# Supplementary Note: Stepwise Swaps in a Nanobody Against Ribosomal Protein L29

## Target and site

The target was 50S ribosomal protein L29 from Bacillota, a small protein of the large ribosomal subunit; the sequence used may be one domain of it.

Target sequence: MPDFTSEELSEAHRALLSTLHKCEKIDATKLGKSQQTLLERRIAALKVALTLIEKEQGQKEPGE

The site lay mostly on helices. Its Leu17, Leu20 and Leu50 offered nonpolar surface, flanked by acidic Glu24 and Glu54 and basic Lys47 and Lys55. Near the end of the chain, Gly58 and Lys60 completed the patch.

The binder was a nanobody, numbered sequentially along the chain.

Starting design: QVQLVETGGGLVQPGGSLRLSCTASGFNFGTGYVTWYRQAPGKQRELVAVIFTRDGWTNYTDSVRGRFTISRDNTKNMVYLQMNSLKPEDTAVYYCNVELSNSWGQGTQVTVSS

Folding the sequences together gives this model.
Amino acid sequence: MPDFTSEELSEAHRALLSTLHKCEKIDATKLGKSQQTLLERRIAALKVALTLIEKEQGQKEPGE
Amino acid sequence: QVQLVETGGGLVQPGGSLRLSCTASGFNFGTGYVTWYRQAPGKQRELVAVIFTRDGWTNYTDSVRGRFTISRDNTKNMVYLQMNSLKPEDTAVYYCNVELSNSWGQGTQVTVSS
Repeated sequence: MPDFTSEELSEAHRALLSTLHKCEKIDATKLGKSQQTLLERRIAALKVALTLIEKEQGQKEPGE
Repeated sequence: QVQLVETGGGLVQPGGSLRLSCTASGFNFGTGYVTWYRQAPGKQRELVAVIFTRDGWTNYTDSVRGRFTISRDNTKNMVYLQMNSLKPEDTAVYYCNVELSNSWGQGTQVTVSS
């Protein structure tokens, strides 16, 4: 697997987590059906990505 | 500042069960996500289970899938890890964490020994 630095993973986590929280604040009832589907897929993708980053990054000592 | 407290660990025989609890001050479990980790002596800490608390989506590492269940009770601001069919390789200190923060509790020891 390609190696990423701890800093790269931390920055990716910060950005994706911020994006997830913004997506969760969107009022889906004001969206058309196709827009709702795209939002749902984006949220699902963000959850997967955050979980994968946590699997990689969470194996390290706190404070690294 | 978030502070995390893990409880519920203990000594059990193989095949036994334990329920771990995670509580936090300074964080509302109604949104975001919570992860259980474990760390055995001399090994790296590994992800065990994650729950995204708003909609209850969960995922697990393969070695515990089907045996462990992560859940939440947003009214009590608690997250749980139900561990069934425990094996000696599950022996570790278990930690919860919120969104991979730098705030870690002391953890709770789980020991599975015949």

In its modelled complex, binder Tyr33 and Thr35 (first binding loop, CDR1) hydrogen-bonded to target Glu54. In CDR2, Phe52 lay against Leu20, Lys47 and Leu50, Arg54 met Glu24, and Asp55 and Trp57 met Lys47. In CDR3, Glu99 and Leu100 covered the helices around Leu17 and Glu54.

Structures and binding effects alike were computed, not measured, and could be wrong. Each step was compared with the running best, the strongest predicted design up to that point.

## Step 1: Thr35→Gln + Arg54→Ser + Asp55→His

Within the binder, the Thr35→Gln + Arg54→Ser + Asp55→His change was predicted to decrease affinity for the target sharply, so the starting design stood. Thr35 had hydrogen-bonded to target Glu54, Arg54 to the backbone of Glu24, and Asp55 had formed a salt bridge with Lys47. The variant had no reliable modelled placement. Losing the negative charge opposite Lys47 may have contributed.

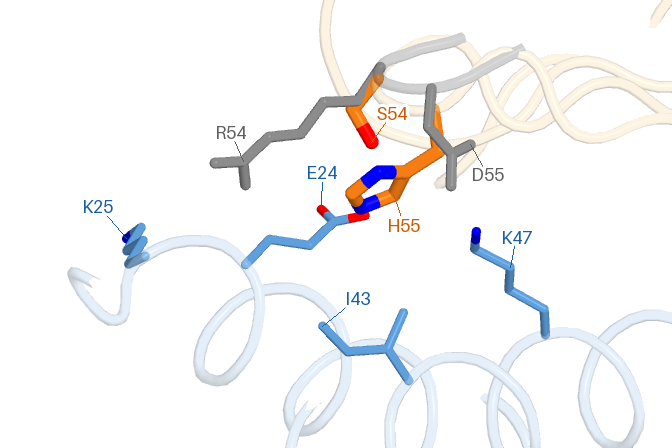
Binder swaps Asp55→His and Arg54→Ser near target Glu24 and Lys47, with the old side chains gray, the new ones orange and the target's residues blue. Throughout, dashed lines are the polar contacts of just the one model drawn; the text follows the consensus of the predictions, so the two can differ.

## Step 2: Phe52→Met + Leu100→Ile + Asn102→Ile

The Phe52→Met + Leu100→Ile + Asn102→Ile variant was expected to lose much of its affinity for the target, and it was not carried forward. Phe52 had covered target Leu20, Lys47 and Leu50; Leu100 had rested on His13, Glu54 and Gln57; Asn102 had made no steady contact. The model could not place the new side chains with confidence. Methionine is nonpolar but lacks the aromatic ring, a possible reason for the loss.

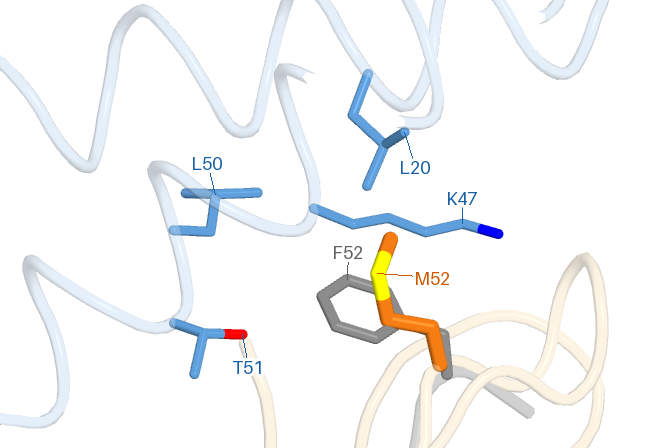
Binder swap Phe52→Met beside target Leu20, Lys47 and Leu50.

## Step 3: Thr53→Leu + Glu99→Asp + Asn102→Asp

With Thr53→Leu + Glu99→Asp + Asn102→Asp applied, predicted binding went down steeply, leaving the running best in place. Only Glu99 had made steady contacts, lying against target Leu17 and hydrogen-bonding to His21. Aspartate keeps the charge on a shorter side chain, but the interface became uncertain, and the earlier contacts do not explain so large a drop.

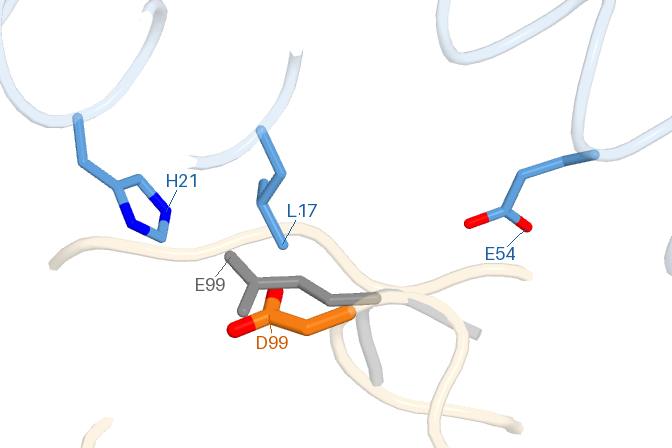
Binder swap Glu99→Asp near target Leu17, His21 and Glu54.

## Step 4: Thr35→Arg + Glu99→Leu

For the Thr35→Arg + Glu99→Leu variant, the predicted strength of binding shrank greatly, and the starting design was still the one to beat. Thr35 had hydrogen-bonded to target Glu54, while Glu99 had reached Leu17 and His21. Neither replacement could be positioned reliably. Arginine is much larger than threonine, so crowding at position 35 is one plausible cause.

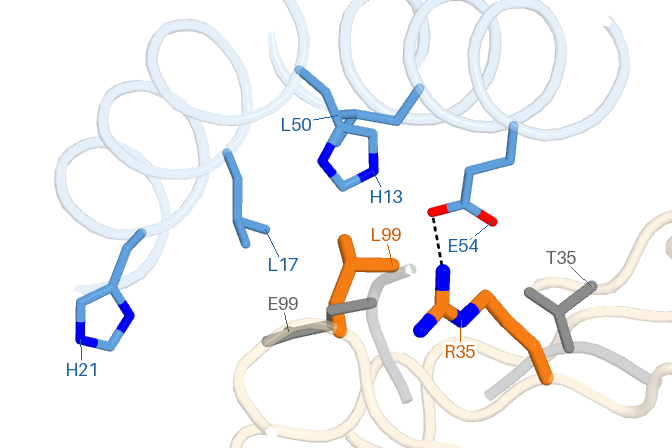
Binder swaps Glu99→Leu and Thr35→Arg near target Leu17, His21 and Glu54.

## Step 5: Gly32→Thr + Thr35→Ser + Arg54→Asn

Model output for Gly32→Thr + Thr35→Ser + Arg54→Asn was heavily impaired predicted binding, and the trio was dropped. Gly32 had made only marginal contact with target His21, Thr35 had hydrogen-bonded to Glu54, and Arg54 had met Glu24. No dependable interface remained in the model. Asparagine is uncharged, so the loss of a positive charge facing Glu24 may have mattered.

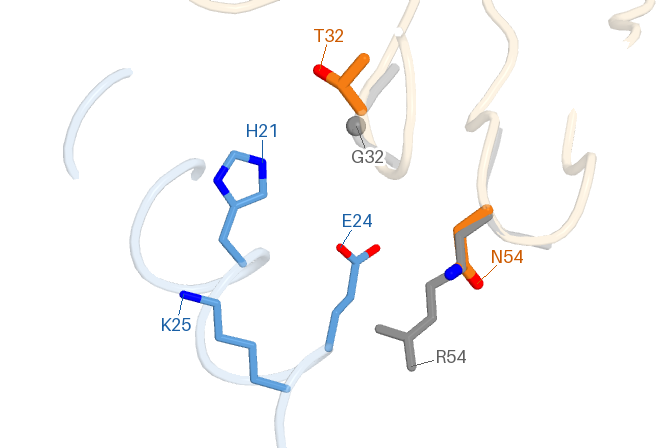
Binder swaps Arg54→Asn and Gly32→Thr near target His21 and Glu24.

## Step 6: Thr31→Glu + Glu99→Gln

Versus the running best, the Thr31→Glu + Glu99→Gln variant was probably the stronger binder, by a plain margin, and it became the new running best. Thr31 had made no steady contact; Glu31 only grazed target His21. Gln99 kept its packing against Leu17 but lost the hydrogen bond to His21. These contacts do not account for the predicted gain, and the two swaps were not separated.

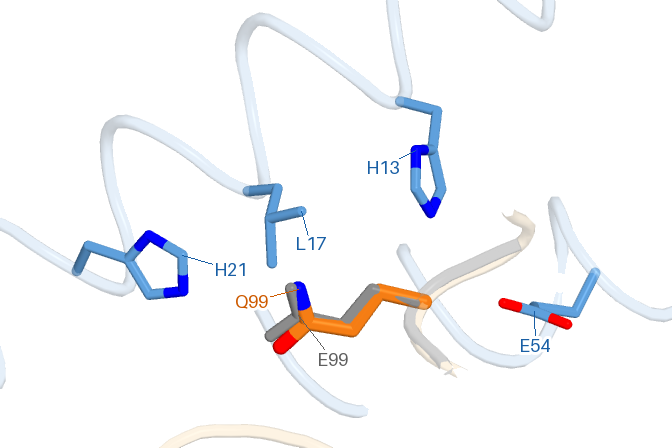
Binder swap Glu99→Gln near target Leu17 and His21.

## Step 7: Tyr33→Phe + Trp57→Tyr

Within the binder, the Tyr33→Phe + Trp57→Tyr change was predicted to decrease affinity for the target, a plain loss, so step 6 remained the running best. Phe33 still lay against target His13, Leu17, Leu50 and Glu54 but lost hydrogen bonds to His13 and Glu54. Tyr57 stayed on Lys47, and the binder's Arg45 gained a hydrogen bond to the backbone of Lys60. Tyrosine's smaller aromatic surface may have covered Lys47 less well, though the pair leaves the cause open.

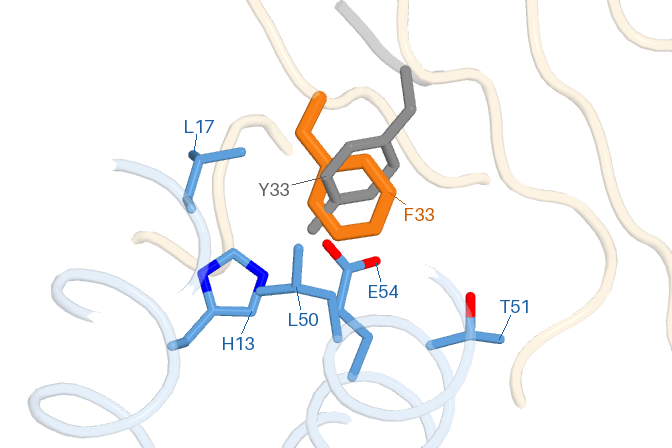
Binder swap Tyr33→Phe near target His13, Leu17, Leu50 and Glu54.

## Step 8: Tyr33→Glu + Phe52→Tyr + Leu100→Lys

The Tyr33→Glu + Phe52→Tyr + Leu100→Lys variant was expected to lose a great deal of affinity for the target, and the running best held. Tyr33 and Leu100 had both contacted target Glu54, and Phe52 had lain on Leu20, Lys47 and Leu50. With all three changed, the modelled pose was unreliable. Glu33 would bring a negative charge towards Glu54, so repulsion is a reasonable suspicion.

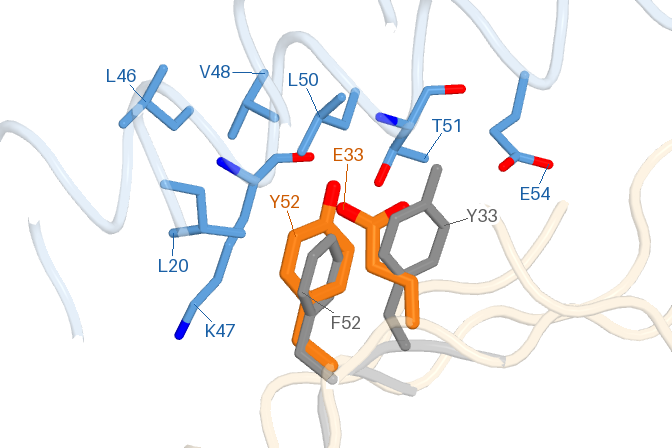
Binder swaps Phe52→Tyr and Tyr33→Glu near target Leu20, Leu50 and Glu54.

## Step 9: Thr35→Gln + Arg54→Gln + Gln99→Leu

With Thr35→Gln + Arg54→Gln + Gln99→Leu applied, predicted binding went down by a wide margin, and nothing was carried forward. Thr35 had hydrogen-bonded to target Glu54, Arg54 had formed a salt bridge with Glu24, and Gln99 had covered Leu17. The new arrangement could not be trusted. Glutamine is neutral and cannot replace arginine's salt bridge, which may be part of the explanation.

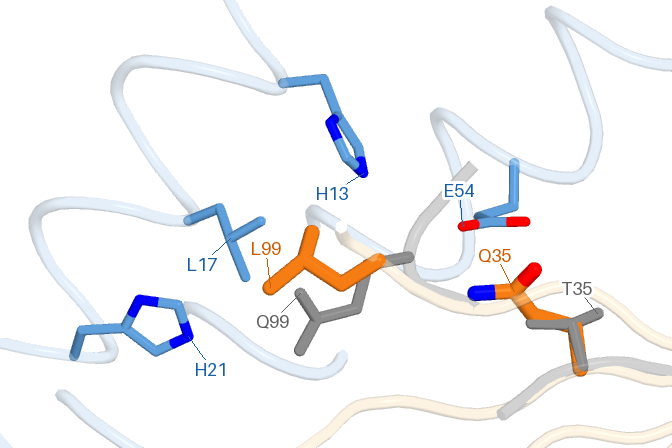
Binder swaps Gln99→Leu and Thr35→Gln near target Leu17 and Glu54.

## Step 10: Tyr33→Phe + Gln99→Ser + Leu100→Glu

For the Tyr33→Phe + Gln99→Ser + Leu100→Glu variant, the predicted strength of binding grew greatly, making it the new running best. The modelled pose shifted. Phe33 gave up Tyr33's hydrogen bonds but lay against target Leu17, Leu20, Lys47, Leu50 and Glu54. Ser99 met His13 and hydrogen-bonded to Gln57, whereas Glu100 kept only a marginal touch on Leu17. The binder's Glu31 gained a backbone hydrogen bond to His21. A wholly nonpolar ring probably suits the leucines, but the three swaps share the credit.

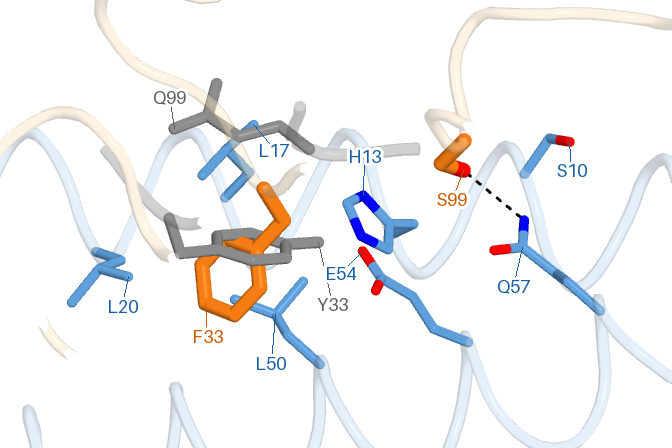
Binder swaps Tyr33→Phe and Gln99→Ser near target His13, Leu17, Leu50 and Gln57.

## Step 11: Asn28→Asp + Thr35→Gly + Val50→Asn

Model output for Asn28→Asp + Thr35→Gly + Val50→Asn was improved predicted binding, a plain gain that set a new running best. Position 28 made no steady contact before or after. Gly35 lost the hydrogen bond to target Glu54. Val50 had made slight contact with Thr51 and Glu54; Asn50 hydrogen-bonded to both. Its polar side chain may suit these polar neighbors, although the trio was tested only together.

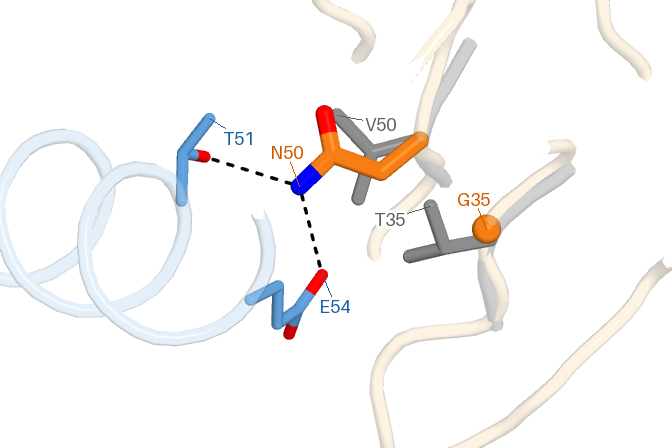
Binder swaps Val50→Asn and Thr35→Gly near target Thr51 and Glu54.

## Step 12: Phe33→Val + Asn50→Ile + Ser99→Arg

Versus the running best, the Phe33→Val + Asn50→Ile + Ser99→Arg variant was probably the far weaker binder, so step 11 stayed in front. Val33 kept only marginal contact with target Leu17 and Glu54. Ile50 still touched Thr51 and Glu54 but without hydrogen bonds, and Arg99 lost those to Ser10 and Gln57. Valine's smaller side chain, with no ring, may cover the leucines poorly.

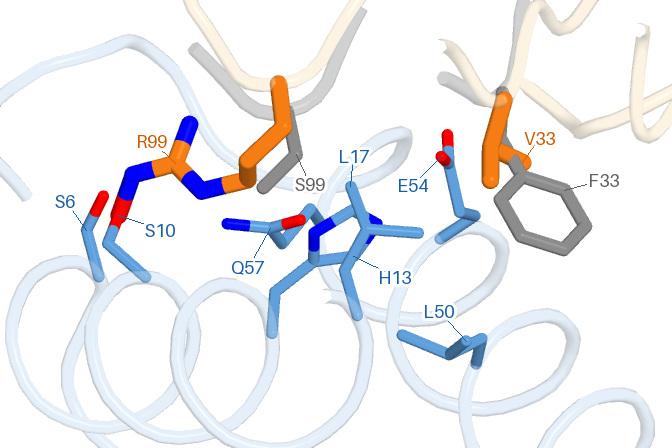
Binder swaps Ser99→Arg and Phe33→Val near target Ser10, Leu17, Leu50 and Gln57.

## Step 13: Phe52→Leu + Asp55→Leu + Ser99→Tyr

Within the binder, the Phe52→Leu + Asp55→Leu + Ser99→Tyr change was predicted to decrease affinity for the target severely, and it was set aside. Phe52 now covered target Leu17, Leu20 and His21 in the running best; Asp55 paired with Lys47 despite nearby Glu24; Ser99 met Ser10, His13 and Gln57. The variant's contacts could not be assigned confidently. Leucine cannot form Asp55's salt bridge, a likely contributor.

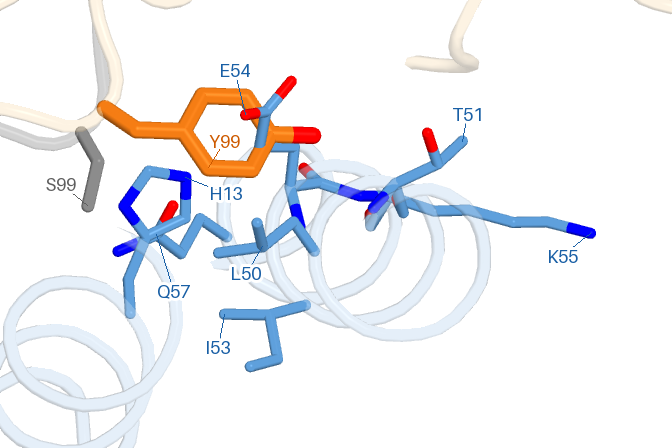
Binder swap Ser99→Tyr near target His13, Glu54 and Gln57.

## Step 14: Asn50→Ser + Asp55→Glu + Trp57→Asn

The Asn50→Ser + Asp55→Glu + Trp57→Asn variant was expected to lose affinity for the target by a large margin, and the running best was unchanged. Asn50 had hydrogen-bonded to target Thr51 and Glu54, while Asp55 and Trp57 had both engaged Lys47. No firm pose emerged. Glu55 preserves the negative charge, so the loss of Trp57's broad aromatic surface may be the more telling change.

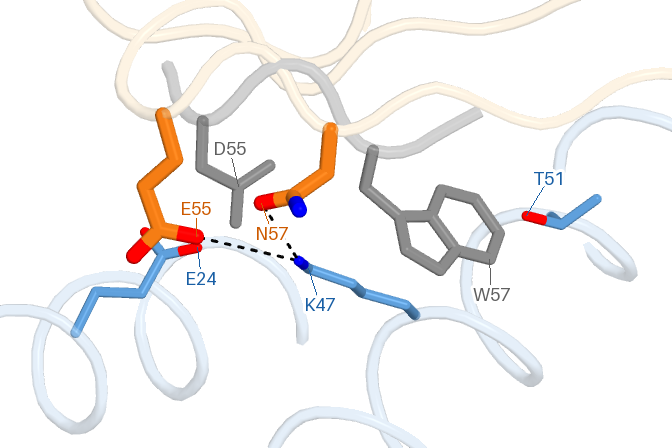
Binder swaps Asp55→Glu and Trp57→Asn near target Glu24 and Lys47.

## Step 15: Phe33→Ser + Phe52→Val + Arg54→Tyr

With Phe33→Ser + Phe52→Val + Arg54→Tyr applied, predicted binding went down plainly, and step 11 was retained. Ser33 hydrogen-bonded to target Glu54 but lost the packing on the leucines. Val52 kept only Leu20, and Tyr54 lay against His21 and Glu24 without a salt bridge. The loss of nonpolar cover at 33 and 52 probably outweighed the new hydrogen bond.

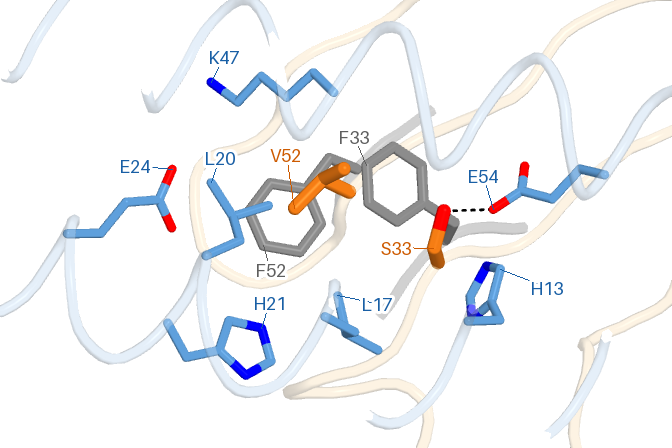
Binder swaps Phe33→Ser and Phe52→Val near target Leu17, Leu20, His21 and Glu54.

## Step 16: Glu31→Thr + Phe52→His + Trp57→Gln

For the Glu31→Thr + Phe52→His + Trp57→Gln variant, the predicted strength of binding shrank drastically, and the swaps were discarded. Glu31 had bonded to target His21 through its backbone, Phe52 had covered Leu17, Leu20 and His21, and Trp57 had rested on Lys47. None of these contacts could be confirmed in the variant. Histidine is more polar than phenylalanine and may suit the leucines less well.

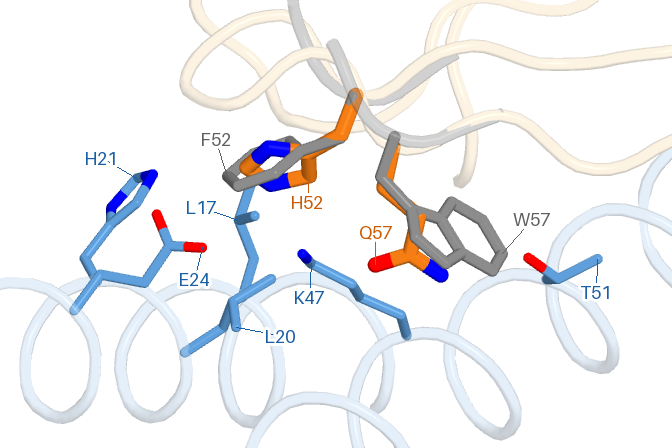
Binder swaps Phe52→His and Trp57→Gln near target Leu17, Leu20 and Lys47.

## Step 17: Glu31→Asp + Asn50→Glu + Glu100→Asp

Model output for Glu31→Asp + Asn50→Glu + Glu100→Asp was severely impaired predicted binding, so the running best was kept. Glu31 had made its backbone bond to target His21, Asn50 had hydrogen-bonded to Thr51 and Glu54, and Glu100 had only brushed Leu17. The variant gave no trustworthy interface. Glu50 would place a negative charge near Glu54, and repulsion there could explain part of the drop.

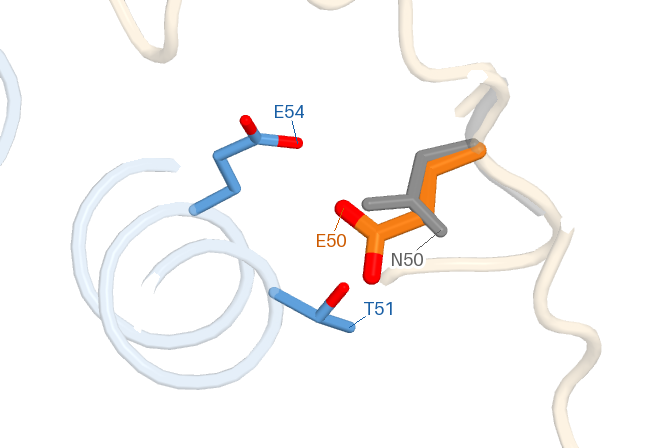
Binder swap Asn50→Glu near target Thr51 and Glu54.

## Overall best design

The design from step 11 finished as the overall best, with predicted binding far stronger than that of the starting design and a confidently modelled interface.

Final design: QVQLVETGGGLVQPGGSLRLSCTASGFDFGEGFVGWYRQAPGKQRELVANIFTRDGWTNYTDSVRGRFTISRDNTKNMVYLQMNSLKPEDTAVYYCNVSESNSWGQGTQVTVSS

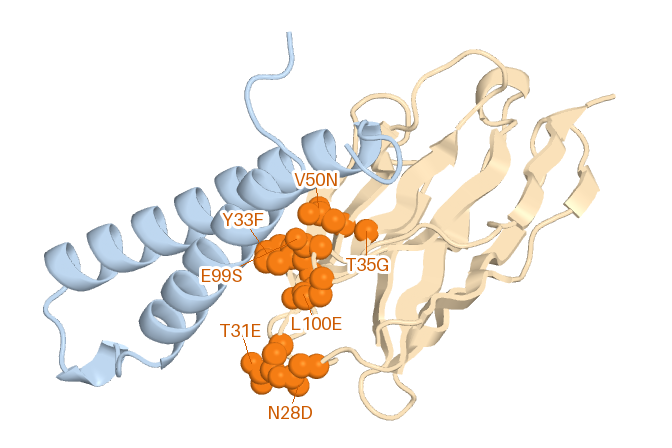
The whole final complex, with the target pale blue, the binder pale orange and the side chains that differ from the start shown as orange spheres.

## What this target wants from a binder

The predictions favor a nonpolar, aromatic center. Phe33 and Phe52 covered target Leu17 and Leu20, and every replacement tried for either in the final framework sat in a losing combination. Phe33 itself appeared in one losing pair before it joined a winning trio, so its benefit may depend on context.

Around that center, charge should be matched. Arg54 faced target Glu24 and Asp55 faced Lys47, with Trp57 also lying on Lys47. All substitutes at these positions lost, always alongside other swaps. Even Glu55, which kept the charge, and Tyr57, which kept an aromatic ring, were in losing sets.

Near target Thr51 and Glu54, the predictions favor a small, neutral polar side chain such as Asn50. Serine, isoleucine and glutamate there all came in losing groups. Added negative charge close to Glu54 is best avoided. Position 35 tolerated glycine, whereas the bulkier glutamine and arginine fared badly in company, as did serine. At position 99, serine served well, and aspartate, leucine, arginine and tyrosine did not, though none was tested alone.

The binder's framework also contributed: Tyr37, Gln44, Arg45, Leu47 and Trp104 contacted the stretch from target Glu54 to Lys60. They were never swapped, so keeping them is a cautious choice rather than a tested one.